# Mutating a nanobody against a Pseudovibrio DUF1905 domain-containing protein

The target was a DUF1905 domain-containing protein from Pseudovibrio: MLDESFSFKASIWLTRNSQAAWHFISVPQDYADQIKFMTGSLSNGWGSVPVMVTIGKSCWQTSIFPDKRSGSYILPVKASIRKAEKLGEGDEAVVKMSLQLNV

The starting nanobody, numbered sequentially along the chain: QVQLQESGGGLVQPGGSLRLSCAASGSAVGGLIVGWYRQPPGKQREWVATILIDGETGYADSVKGRFAISRDNAKNTVYLQMNDLKPEDTAVYYCNAWSPDGESWGQGTQVTVSS

Predicted starting complex, target first:
């Protein structure tokens, strides 16, 4: 059985278009490879993966999304979390992430 | 809050086509990550297709080459073009959108593929 829980440090980066600004953390490639293996039968490819995330004192449910450019996943960090944890673009966060695979 | 309204489901024969629509309100669709999911009878909901904010698309293996997701920013709508439909494509199809503030789901539209 592969580990469903992952801990890592990563920096917040920003992407924007004319419609929205998103703050993301990239999942390290080693963990992304494990996630792809564990979810292959559930998503059949590059679908989103539901996760529970802890950063600092905040714990919330979200999804990670495939990023074909890097071959990894990206984790959105919504505004309420960034405010609570005083995080912005370029800041490093310690992320604990658990896959929510309920089948 | 983003609100989603699906349409375009119905009854179709094998080999036929349907186009599903997901009309968004409350946010511009070009700033959303939008996906289609489906729930076949008696089964769990499964991912079908996604379009990212940069326009990159992804598909489940079971629909690759037959289904196409697209976005029309002027109509604030995401489409799922479904071609060469098969009985196993029978399901309730749901639109899902992520904004920077969270996730929204539509109510679903029934697609039935039967001879």

All structures and binding outcomes here came from computational prediction, and none was measured.

## Trial 1: G to F at position 30, I to A at 53, P to H at 100

The binder's G30, in CDR1, made a backbone hydrogen bond to target N17, while I53 in CDR2 and P100 in CDR3 both rested against target W22. In silico, these three mutations lowered affinity sharply. The variant had no reliable placement on the target, and no single change could be blamed. The starting design remained the template, the best design so far and the basis for the next trial.

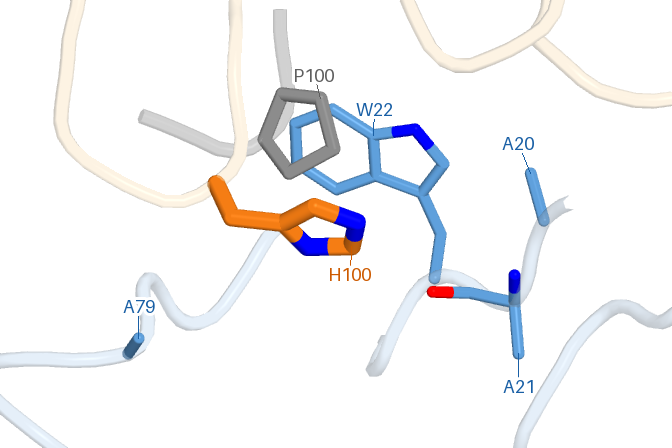
P to H at position 100, with the old side chain in gray, the new in orange and target A20, A21, W22 and A79 in blue. The close-ups each come from a single predicted structure, whose polar contacts are dashed; the description keeps to bonds found in a majority of the models.

## Trial 2: G to N at position 58

G58, in CDR2, had no consistent contact with the target. The asparagine variant was predicted to engage more strongly, and it became the template. N58 only grazed target W46, P66 and K68, but binder E56 gained contact with target D67 and a hydrogen bond to the K68 backbone, and binder S62 bonded to target N44. The benefit may have been indirect, with asparagine steadying the surrounding chain.

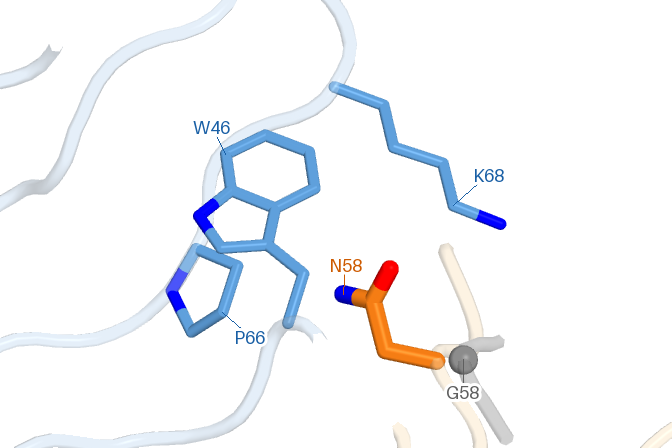
G to N at position 58, with target W46, P66 and K68.

## Trial 3: G to I at position 31

The backbone of G31, in CDR1, hydrogen-bonded to target W22. Here isoleucine greatly lowered predicted binding and was discarded. No trustworthy complex emerged. Glycine allows close approaches and unusual backbone angles, and a branched side chain probably interfered with one or both.

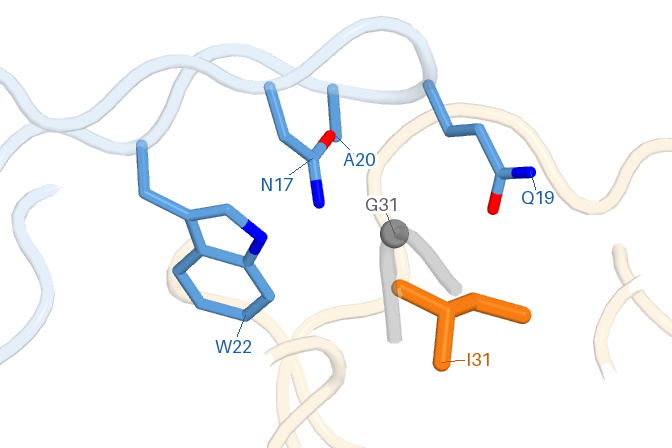
G to I at position 31, laid onto the earlier design's pose, with target N17, Q19, A20 and W22.

## Trial 4: I to V at position 33

I33, in CDR1, lay against W22 and F65, aromatic residues on the target's strands. In silico, valine lowered affinity, so isoleucine stayed. V33 touched both rings, but binder Y37 lost a hydrogen bond to target S48, and E56 lost its contact with D67. One carbon shorter, valine probably filled this hydrophobic patch less snugly.

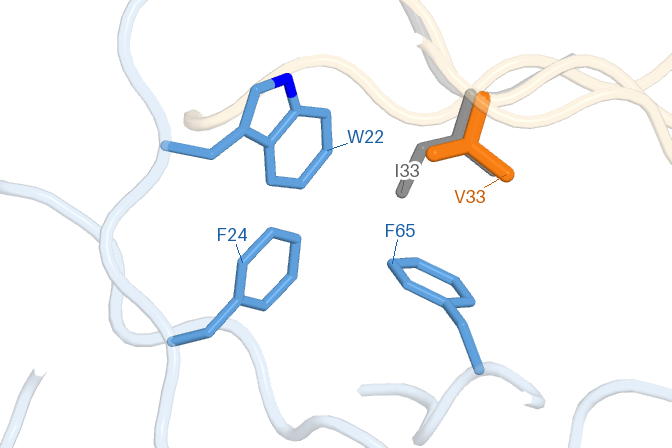
I to V at position 33, with target W22, F24 and F65.

## Trial 5: D to G at position 101

D101, in CDR3, brushed target K78 and A79. The glycine variant was predicted to bind less strongly than the template and was dropped. G101 made no lasting contact, and binder D61 left target N44, though N58 settled against target P66. Removing an acid near a lysine may have cost some attraction, or glycine may have loosened the loop.

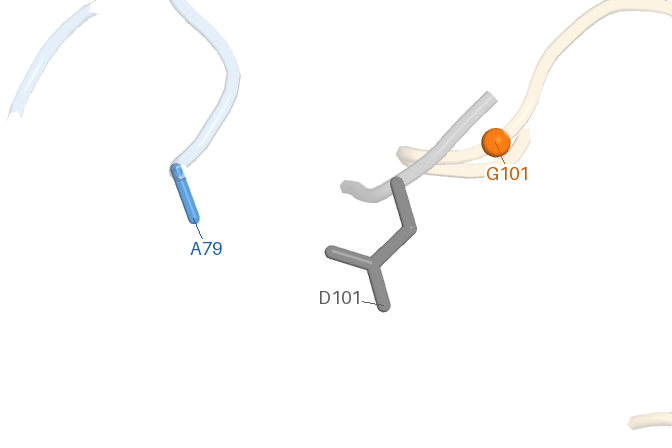
D to G at position 101, with target A79.

## Trial 6: V to N at position 29

V29, in CDR1, had no regular partner on the target. Here asparagine reduced predicted binding severely, and valine was kept. The model could not place the variant with confidence. Target contacts did not explain this, but valine may have helped hold CDR1 in shape.

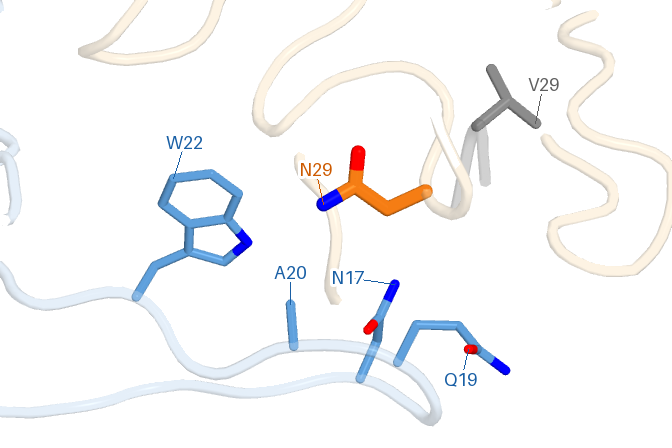
V to N at position 29, with target N17, Q19, A20 and W22.

## Trial 7: W to P at position 98

W98, in CDR3, pressed against target T62 and F65. In silico, proline caused a large drop in affinity and was rejected. No dependable binding mode was found. Proline removes both the aromatic ring and the backbone NH, so it probably distorted CDR3 as well as giving up contact.

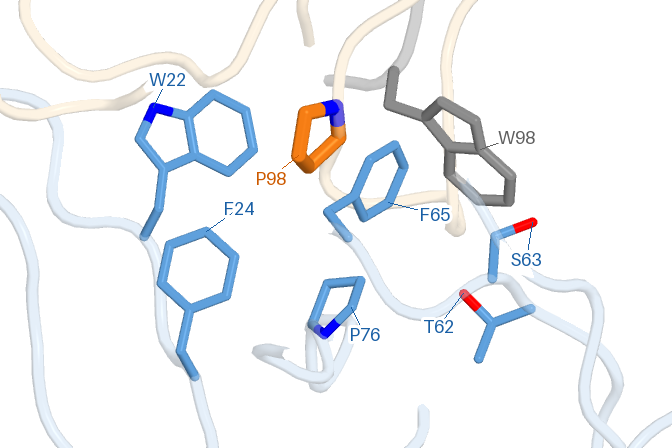
W to P at position 98, with target W22, F24, T62, S63, F65 and P76.

## Trial 8: G to K at position 30, P to S at 100, D to E at 101

Binder G30 bonded through its backbone to target N17, P100 leaned on W22, and D101 skimmed K78 and A79. The variant was predicted to engage far less strongly, leaving the template unchanged. Its position on the target was uncertain. As in trial 1, G30 and P100 were replaced together, suggesting that at least one mattered.

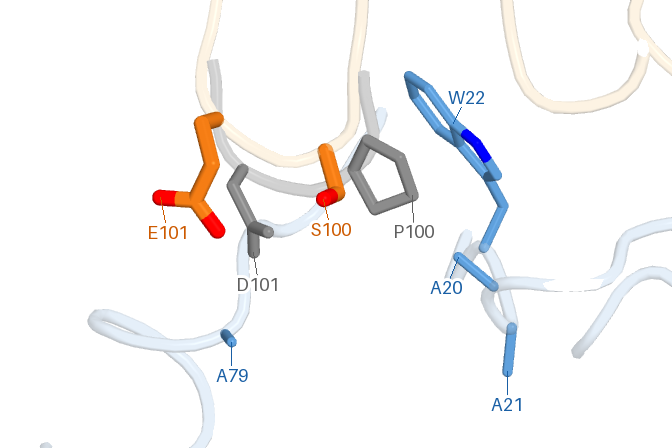
P to S at position 100 and D to E at 101, with target A20, A21, W22 and A79.

## Trial 9: I to T at position 33

This mutation returned to the binder's contact with target W22 and F65. Here threonine lowered predicted binding steeply and was set aside. The complex could not be modelled convincingly. Threonine resembles valine in shape but fared worse, which suggested that a hydroxyl was unwelcome against these rings.

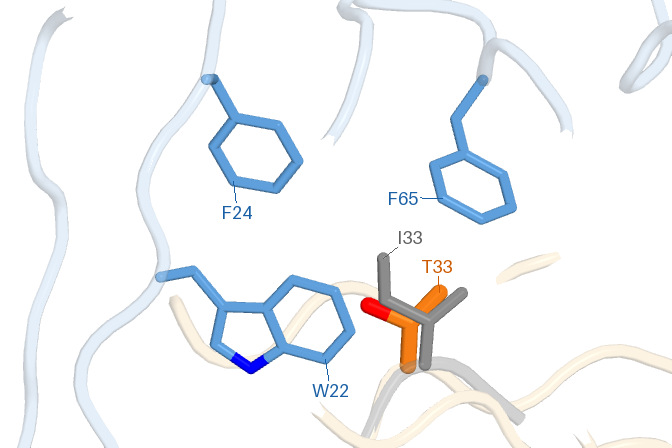
I to T at position 33, with target W22, F24 and F65.

## Trial 10: I to F at position 33, T to I at 57, D to E at 101

Binder I33 touched target W22 and F65, the backbone of T57 in CDR2 bonded to K68, and D101 lay at the edge of K78 and A79. In silico, the combination lowered affinity and was not kept. F33 additionally reached target F24, I57 preserved the backbone bond, and E101 added a faint contact with S80, but binder S62 lost its bond to N44. Touching more of the target did not ensure a better fit, though the responsible mutation was unclear.

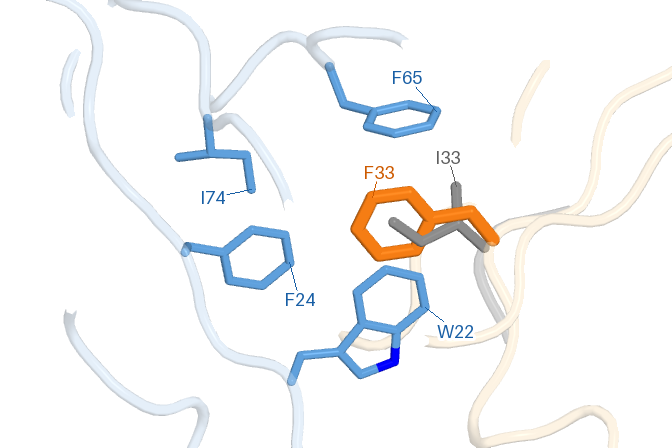
I to F at position 33, with target W22, F24, F65 and I74.

## Trial 11: W to Q at position 98

The binder's tryptophan sat against target T62 and F65. The glutamine variant was predicted to bind less strongly, so the template stood. Q98 touched W22 and F65 and hydrogen-bonded to T62. That bond apparently did not compensate for trading a flat, rigid ring for a flexible side chain.

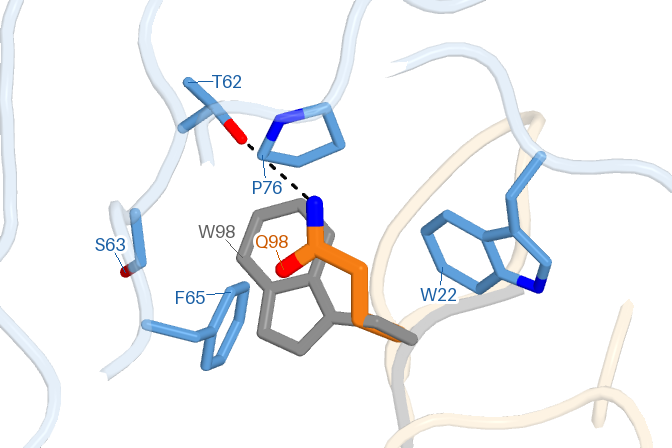
W to Q at position 98, with target W22, T62, S63, F65 and P76.

## Trial 12: D to E at position 101

D101 had only glancing contact with target K78 and A79. Here glutamate alone raised predicted binding and entered the template. E101 hydrogen-bonded to the backbone of A79, in a target helix, probably thanks to its extra carbon of reach. The accompanying mutations in trials 8 and 10 had apparently masked this benefit.

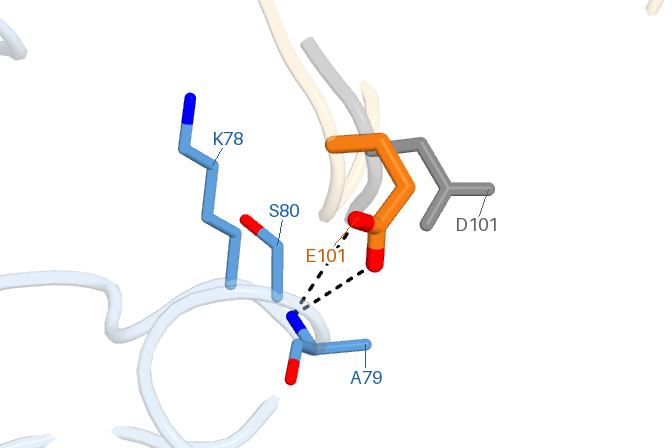
D to E at position 101, with target K78, A79 and S80.

## Trial 13: G to S at position 31

In the new template, the G31 backbone bonded to target Q19 and W22. In silico, serine lowered affinity drastically, and glycine stayed. S31 kept the W22 bond and touched Q19, but positions 30 and 31 both lost their backbone bonds to Q19. Even a small side chain seemed to disturb the fit of CDR1 against this target loop.

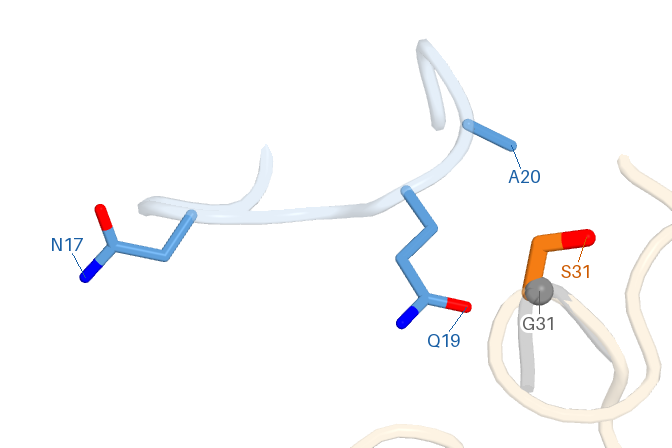
G to S at position 31, with target N17, Q19 and A20.

## Trial 14: V to F at position 29, G to R at 30, G to T at 31

Binder V29 just reached target Q19, while G30 made backbone bonds to N17 and Q19, and G31 to Q19 and W22. The variant was predicted to engage much more weakly and was discarded. It found no credible docking position. Losing G31 could have been enough, so little was learned about the other two changes.

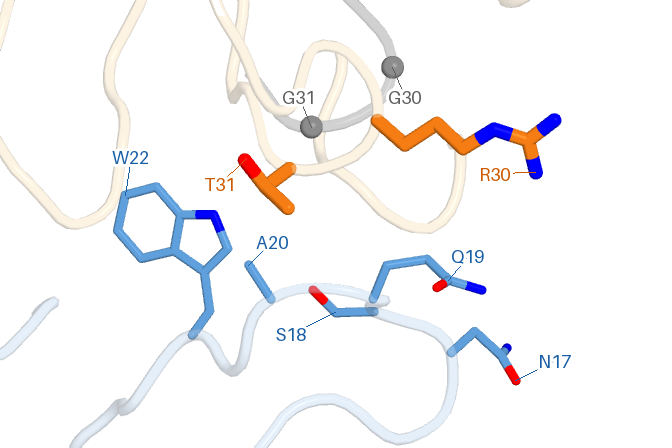
G to T at position 31 and G to R at 30, with target N17, S18, Q19, A20 and W22.

## Trial 15: A to S at position 28

A28, in CDR1, rested on target Q19. Here serine kept predicted binding about steady, and the template retained alanine. S28 held the contact and added a hydrogen bond to Q19, while G30 and G31 lost their backbone bonds to it. The gain and losses may have roughly cancelled.

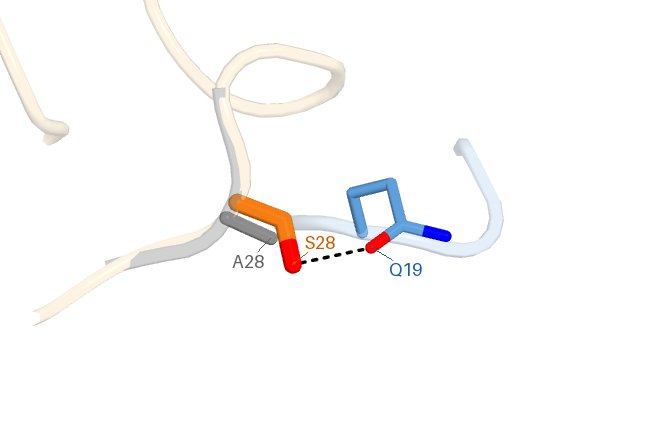
A to S at position 28, with target Q19.

## Trial 16: I to T at position 53, D to N at 54, W to H at 98

In CDR2, I53 touched target W22 and D54 formed a salt bridge with R69, while W98 in CDR3 covered T62, S63 and F65. In silico, the three mutations raised affinity, and all were carried forward.

T53 stayed on W22, N54 had no stable contact, and H98 lay against W22 and F65. Elsewhere, binder I33 reached F24, T50 touched F65 and hydrogen-bonded to S48, and N58 slipped off K68. Smaller side chains may have let the binder settle closer to the aromatic patch, with histidine keeping a ring that glutamine lacked. No single mutation could be credited.

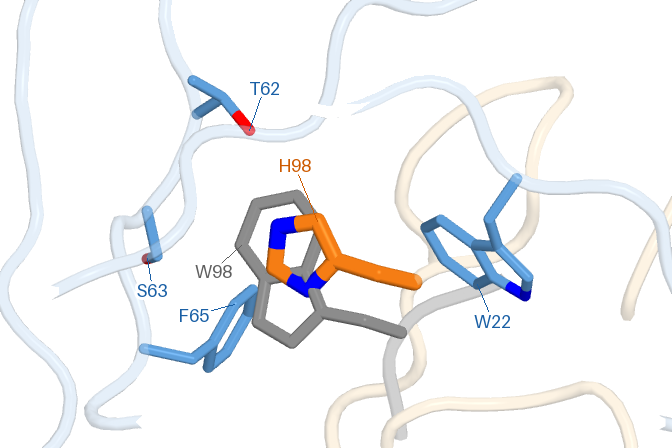
W to H at position 98, with target W22, T62, S63 and F65.

## Trial 17: T to I at position 50

T50, in CDR2, hydrogen-bonded to target S48 and touched F65. The isoleucine variant was predicted to bind far less strongly and was rejected. I50 still met F65 but had no hydroxyl for S48, which bonded to binder Y37 instead. Binder L52 also left F65, and P100 lost a backbone bond to A79. Threonine's small size and hydroxyl probably helped seat the wider interface.

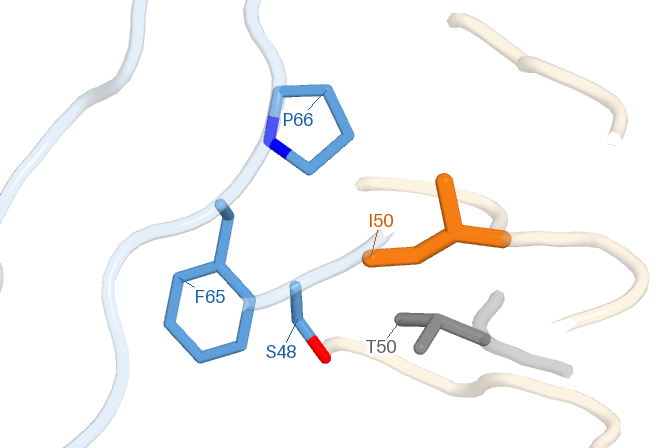
T to I at position 50, with target S48, F65 and P66.

## Trial 18: G to S at position 31, L to V at 32, P to V at 100

Binder G31 bonded to target W22, which L32 lightly touched. P100 nestled against A20 and W22 and shared a backbone hydrogen bond with A79. Here the mutations greatly lowered predicted binding, and none was kept. The model gave no convincing arrangement for the pair. Serine at 31 had been very costly alone, so the other effects remained unresolved.

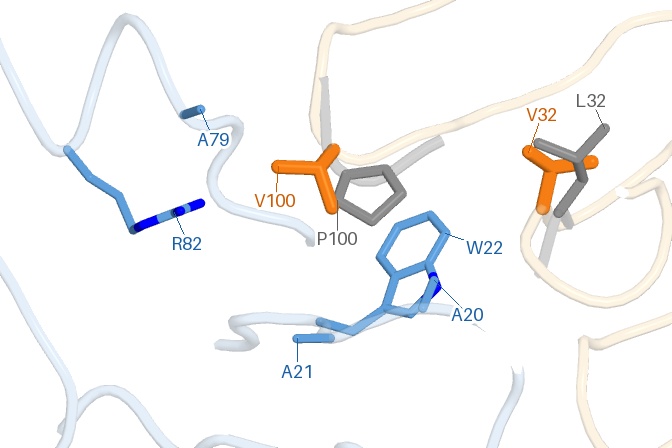
P to V at position 100 and L to V at 32, laid onto the earlier design's pose, with target A20, A21, W22, A79 and R82.

## Trial 19: G to V at position 31, I to L at 33, H to Y at 98

Binder G31, I33 and H98 all met target W22, with I33 also touching F24 and F65, and H98 touching F65. In silico, the combination cut affinity heavily, and the template stood. The binder adopted a different pose, in which V31 and Y98 had no persistent contacts and L33 touched only W22. Replacing G31 was again a plausible cause, though not an isolated one.

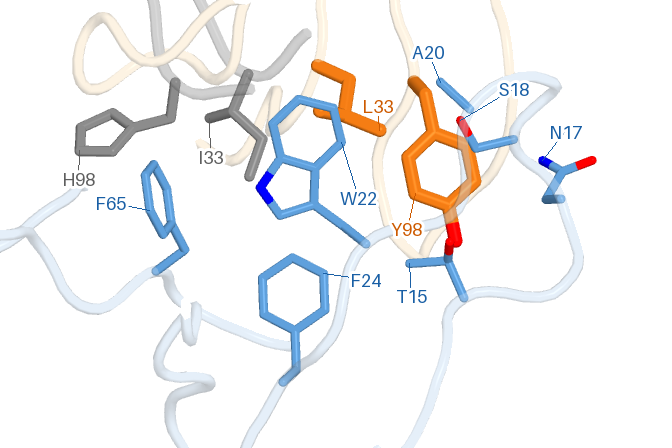
I to L at position 33 and H to Y at 98, with target T15, N17, S18, A20, W22, F24 and F65.

## The final design

The best design came from trial 16: QVQLQESGGGLVQPGGSLRLSCAASGSAVGGLIVGWYRQPPGKQREWVATILTNGETNYADSVKGRFAISRDNAKNTVYLQMNDLKPEDTAVYYCNAHSPEGESWGQGTQVTVSS

It carried I to T at position 53, D to N at 54, G to N at 58, W to H at 98 and D to E at 101. It was predicted to bind far better than the starting nanobody, with a confidently modelled interface.

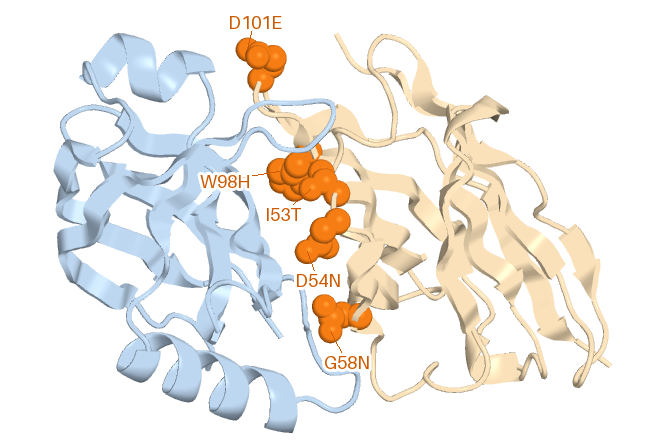
The final complex, with the target in pale blue, the binder in pale orange and side chains that differ from the start as orange spheres.

## What this target wants

The predictions favored a close fit around target W22, F24 and F65. Binder I33 touched all three, and both a shorter and a polar replacement did worse. L52, T53, H98 and P100 surrounded this patch. Position 98 appeared to prefer a ring, tryptophan or histidine, over glutamine or proline, although histidine and T53 were only tried in combination.

Beside the patch, the models favored glycine at binder position 31, with its backbone bonded to W22, and a small hydroxyl-bearing residue at 50, facing S48. Position 28 accepted alanine or serine against Q19. Asparagine at 58 and glutamate at 101 each improved predicted binding, though neither was among the final model's main contacts. Binder E56 held target K68, and framework W47 lay along target W46, G47 and S48, but neither was varied.

The predictions argued against any side chain at 31, polarity at 33, isoleucine at 50, asparagine at 29 and glycine at 101. G30 and P100 looked safest left alone, although they were changed only alongside other residues.